Engineer: What surface does this antibody Fv cover?

Analyst: It covers helices, strands and a connecting loop on the RNA-binding protein KhpA from unclassified Elusimicrobiota, a patch mixing lysines and arginines with hydrophobic and acidic residues. All structures and binding effects here are computed, not measured.

Engineer: The target is: MKDVLMYIIGSLVENPQAVKVGVAEDGDVVRFKLEVASSDRGKVIGKEGRVVKSIRTVLQTAAARQNKKVYLDID

The starting antibody is: VH: EVQLVESGGGLVQPGGSLRLSCATSGFTFSGYHMSWVRQPPGKALEWLGFIRNEVDGDTTEYSASVKGRFSISRDNSQSILYLQMNTLRAEDSATYYCARSEYDGKAFDYWGQGTSVTVSS VL: DIVMTQSPSSLAVSAGEKVTMSCKSSQSLLDEDFDDSYLAWYQQKPGQSPKLLIYWASVRESGVPDRFTGSGSGTDFTLTINGVQAEDLAVYYCKQSYDLNTFGGGTKLELK

Analyst: H: and L: mark heavy and light chain residues, numbered sequentially along each chain. Target residues have no prefix.

Engineer: Rate H:G31→E, H:Y103→E, L:D35→E and L:R60→W together for affinity. H:G31 grazes R41 and H:Y103 grazes L72, while the L:D35 and L:R60 backbones hydrogen-bond to K69 and R31 respectively.

Analyst: Strongly negative, most likely. No reliable binding arrangement emerges, so contacts cannot explain the loss.

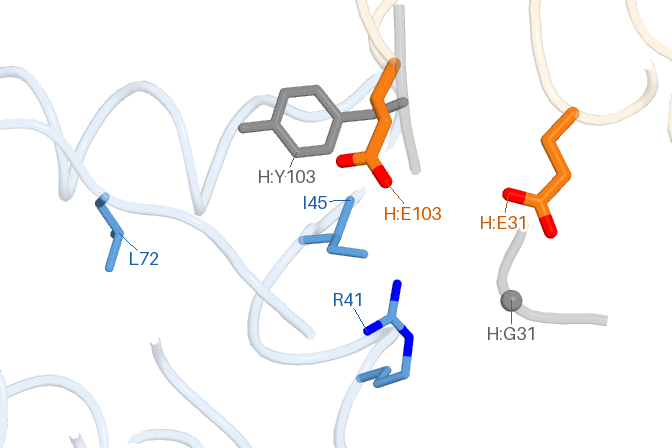
H:Y103→E and H:G31→E appear near R41, I45 and L72, with old side chains gray, new ones orange and target residues blue. Here and below, any dashes link polar atoms that lie close in one sampled model; only those that persist from model to model count as bonds in the text.

Engineer: Which direction does binding move with H:Y103→F and L:D35→T, at those same L72 and K69 contacts?

Analyst: Sharply downward, in the prediction. The antibody has no dependable placement, and neither mutation can be blamed alone.

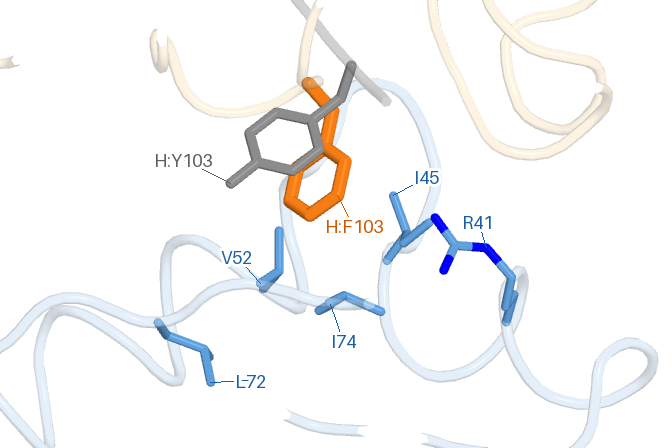
H:Y103→F is shown with R41, I45, V52, L72 and I74.

Engineer: What are H:D56→V, H:Y103→E, L:F34→K and L:R60→N likely to do? Besides the L72 and R31 contacts, this involves H:D56's hydrogen bond to the E48 backbone and L:F34's packing against K53, R56 and T57.

Analyst: Likely diminish binding greatly, with no convincing complex. Lysine beside that basic helix may be repelled, though its effect isn't isolated.

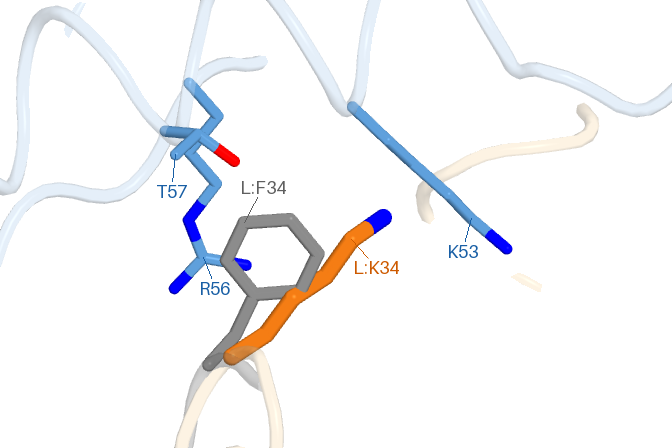
L:F34→K is overlaid beside K53, R56 and T57.

Engineer: Categorise H:E102→I, in CDR-H3. The glutamate sits close to the similarly charged D73.

Analyst: Strongly affinity-reducing, as modelled, with placement uncertain. Removing the repulsion is apparently insufficient; a branched hydrophobic residue may suit this polar spot poorly.

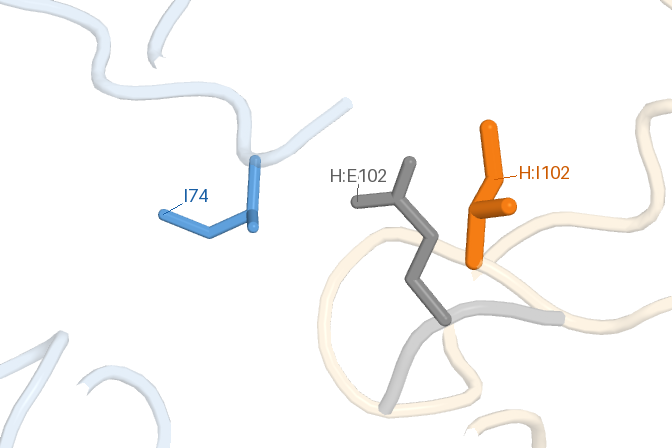
H:E102→I is overlaid beside I74.

Engineer: Is the mutant with H:E102→N and L:S58→P worth pursuing? It replaces that same glutamate and a CDR-L2 serine that brushes Y71.

Analyst: Yes, it is predicted to bind better and becomes the parent sequence. H:N102 has no persistent contact, and L:P58 skims R31 and Y71. H:Y103 gains a hydrogen bond to the L72 backbone and L:W56 meets D73, while the H:K106 salt bridge to D73 and two hydrogen bonds to R31 disappear. Asparagine may relieve repulsion while staying polar, but proline could also contribute.

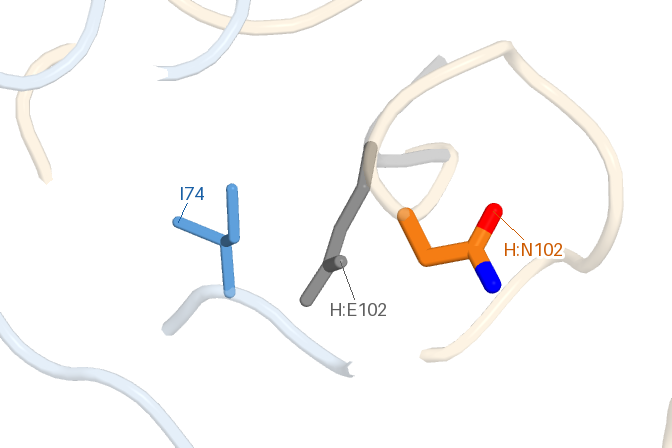
H:E102→N is shown beside I74.

Engineer: Compared with the parent sequence, does H:Y103→F improve binding? The tyrosine now lies against I45, V52 and I74 while bonding to the L72 backbone.

Analyst: No, predicted binding declines. Phenylalanine touches V52, D73 and I74, but the L72 bond and L:W56's contact with D73 go. Although H:Y32 gains a hydrogen bond to R41, the missing hydroxyl seems to matter more.

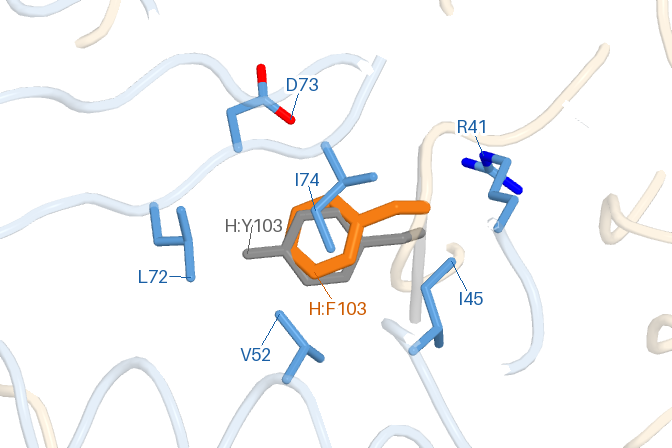
H:Y103→F appears among R41, I45, V52, L72, D73 and I74.

Engineer: Rate H:G31→Y, L:D35→Q, L:D36→H and L:W56→L. The first two positions bond through their backbones to R41 and K69 respectively, L:D36 forms salt bridges with R56 and K69, and L:W56 rests against Y71 and D73.

Analyst: Strongly negative, by prediction, with no trustworthy complex. Losing the salt bridges or the broad aromatic ring could contribute, as could crowding where glycine was.

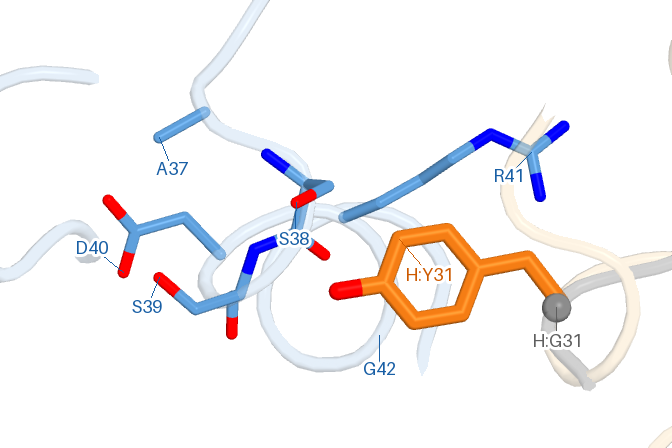
H:G31→Y is overlaid beside the stretch from A37 to G42.

Engineer: Which way does binding move with H:Y32→Q? This CDR-H1 ring leans on R41.

Analyst: Downward, as computed. Glutamine hardly reaches R41, and L:Y55 and L:W56 stop packing against D73, though L:R60 pairs with D26. A flat ring probably supports the arginine better.

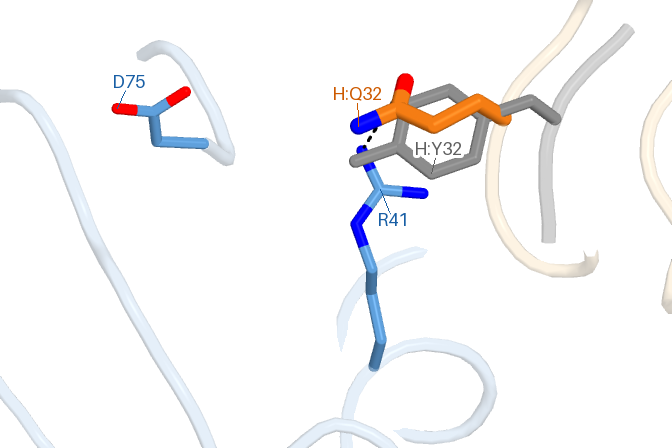
H:Y32→Q is shown with R41 and D75.

Engineer: What are H:Y103→L, L:F34→R, L:Y55→P and L:V59→G likely to do? H:Y103 occupies its hydrophobic patch, L:F34 contacts K53, R56 and K69, framework residue L:Y55 hydrogen-bonds to D73, and L:V59 touches Y71.

Analyst: They are expected to diminish binding severely. No clear arrangement emerges; removing three aromatic rings may sacrifice too much packing.

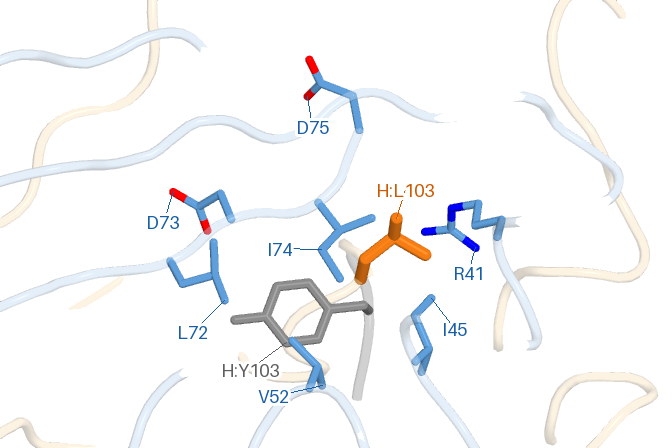
H:Y103→L is overlaid near I45, V52, L72 and I74.

Engineer: Categorise L:F34→L. This CDR-L1 residue packs against K53 and R56, and its backbone bonds to K69.

Analyst: Affinity-enhancing in the prediction, so it joins the parent sequence. Leucine keeps those contacts and adds T57. Salt bridges form from H:D104 to R56 and L:D31 to K53, and L:W56 meets R56. The smaller hydrophobic side chain may let its neighbours settle against the helix.

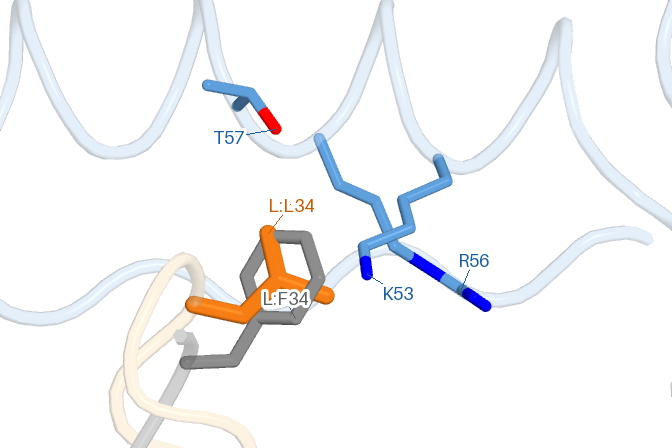
L:F34→L is shown with K53, R56 and T57.

Engineer: Is the mutant with L:D31→H, L:D35→Y, L:V59→M and L:R60→L worth pursuing? In this parent sequence, those positions contact K53, K69, Y71 and R31 respectively.

Analyst: No, predicted binding is far worse, and the antibody sits differently. L:Y35 lies against I45, E48 and G49, its backbone bonding to K53, and L:M59 meets R56. L:H31 and L:L60 have no stable partners. Removing two acids may weaken attraction to this basic surface.

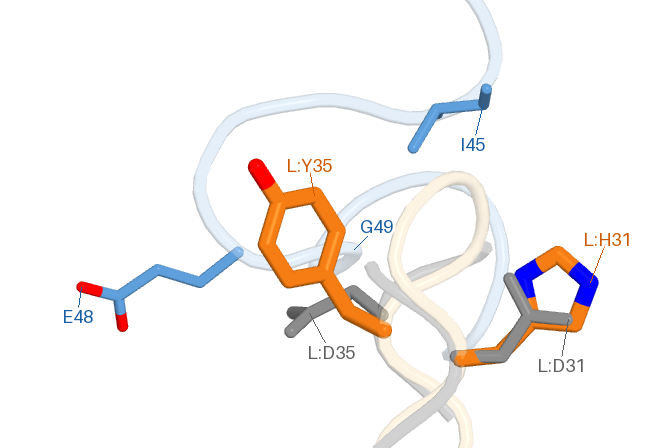
L:D35→Y and L:D31→H are overlaid with I45, E48 and G49.

Engineer: Do H:D104→L and H:G105→S improve on the parent sequence? The aspartate pairs with R56, and the glycine has no lasting contact.

Analyst: No, modelled binding is on a par, so the parent sequence stays. H:L104 and L:D33 pack against K53, while H:S105 stays unengaged. New hydrogen bonds, from H:Y32 to R41 and H:Y103 to the I74 backbone, may offset the lost salt bridge and reduced packing by L:L34 and L:W56.

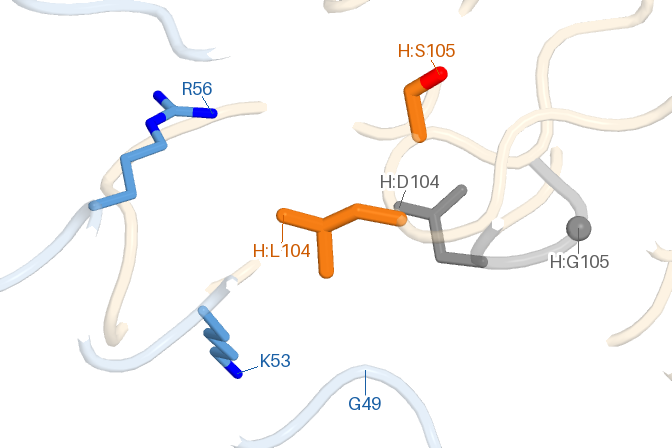
H:D104→L and H:G105→S appear with G49, K53 and R56.

Engineer: Rate H:D56→N. This CDR-H2 aspartate touches E48 and hydrogen-bonds to its backbone.

Analyst: Strongly negative, the prediction suggests, with no reliable placement. Asparagine is nearly the same size, so the charged carboxylate probably matters, perhaps as a stronger hydrogen-bond acceptor beside K47.

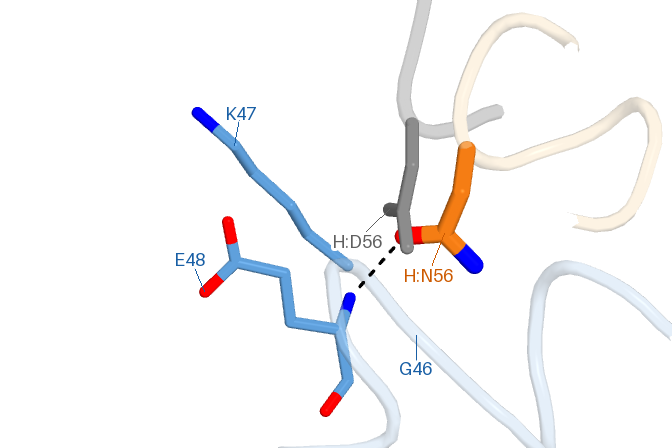
H:D56→N is shown with G46, K47 and E48.

Engineer: Where does binding move with H:T28→L, L:D31→L, L:Y55→F and L:S62→D? H:T28 grazes S38, L:D31 pairs with K53, L:Y55 bonds to D73, and L:S62 brushes K33.

Analyst: Steeply downward, as computed, without a credible complex. Losing the salt bridge and the tyrosine hydroxyl is a plausible cause, but neither is isolated.

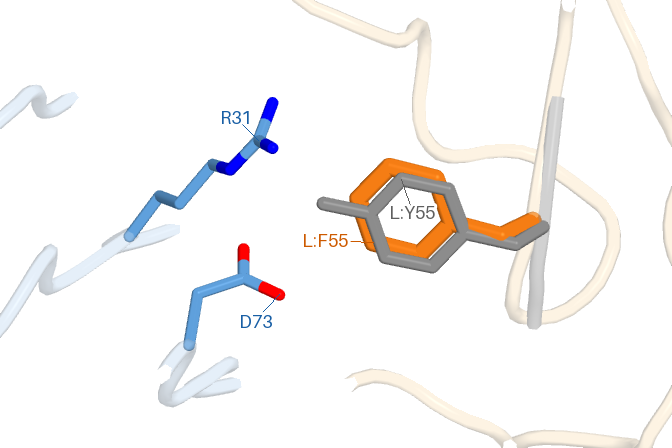
L:Y55→F is overlaid beside R31 and D73.

Engineer: What are H:D104→T, H:G105→S, H:K106→R and L:R60→G likely to do? H:D104 pairs with R56, the next two lack steady partners, and L:R60's backbone bonds to R31.

Analyst: Likely enhance binding, by prediction, and all four are kept. H:T104 nestles against V52, R56 and I74, H:S105 and H:R106 stay unengaged, and L:G60 skims R31. H:N102 now hydrogen-bonds to D73 and the I74 backbone. H:Y103 bonds to the G49 backbone but leaves I74, and L:W56 leaves R56. Compact threonine may help reseat CDR-H3, though no single mutation can take the credit.

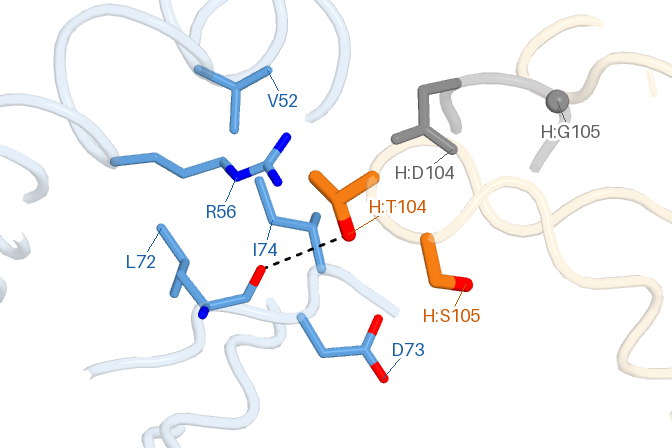
H:D104→T and H:G105→S are overlaid with V52, R56, L72, D73 and I74.

Engineer: Which design is best overall?

Analyst: That mutant, carrying H:E102→N, H:D104→T, H:G105→S, H:K106→R, L:F34→L, L:S58→P and L:R60→G. It is predicted to bind far better than the start, with a confidently modelled interface. Its sequence is: VH: EVQLVESGGGLVQPGGSLRLSCATSGFTFSGYHMSWVRQPPGKALEWLGFIRNEVDGDTTEYSASVKGRFSISRDNSQSILYLQMNTLRAEDSATYYCARSNYTSRAFDYWGQGTSVTVSS VL: DIVMTQSPSSLAVSAGEKVTMSCKSSQSLLDEDLDDSYLAWYQQKPGQSPKLLIYWAPVGESGVPDRFTGSGSGTDFTLTINGVQAEDLAVYYCKQSYDLNTFGGGTKLELK

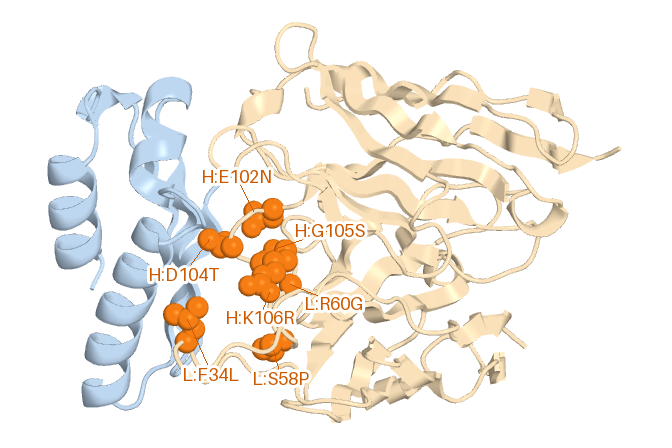
The whole final complex shows the target in pale blue and the binder in pale orange, with side chains that differ from the start as orange spheres.

Engineer: What does this target want from a binder?

Analyst: The predictions favor acids facing its basic residues: L:D31 and L:D33 at K53, and L:D36 at R56 and K69. Single mutations support aspartate at H:56 for the E48 backbone, tyrosine at H:32 against R41, leucine at L:34 on the helix, and tyrosine at H:103 for both packing and backbone bonding.

Combined mutations suggest, less firmly, a neutral polar residue at H:102, a compact one at H:104, and keeping the aromatic L:Y55 and L:W56 over the strand bearing D73. The predictions argue against neutralising H:D56, removing the H:Y103 hydroxyl or H:Y32 ring, putting isoleucine at H:102, or replacing several established contacts at once.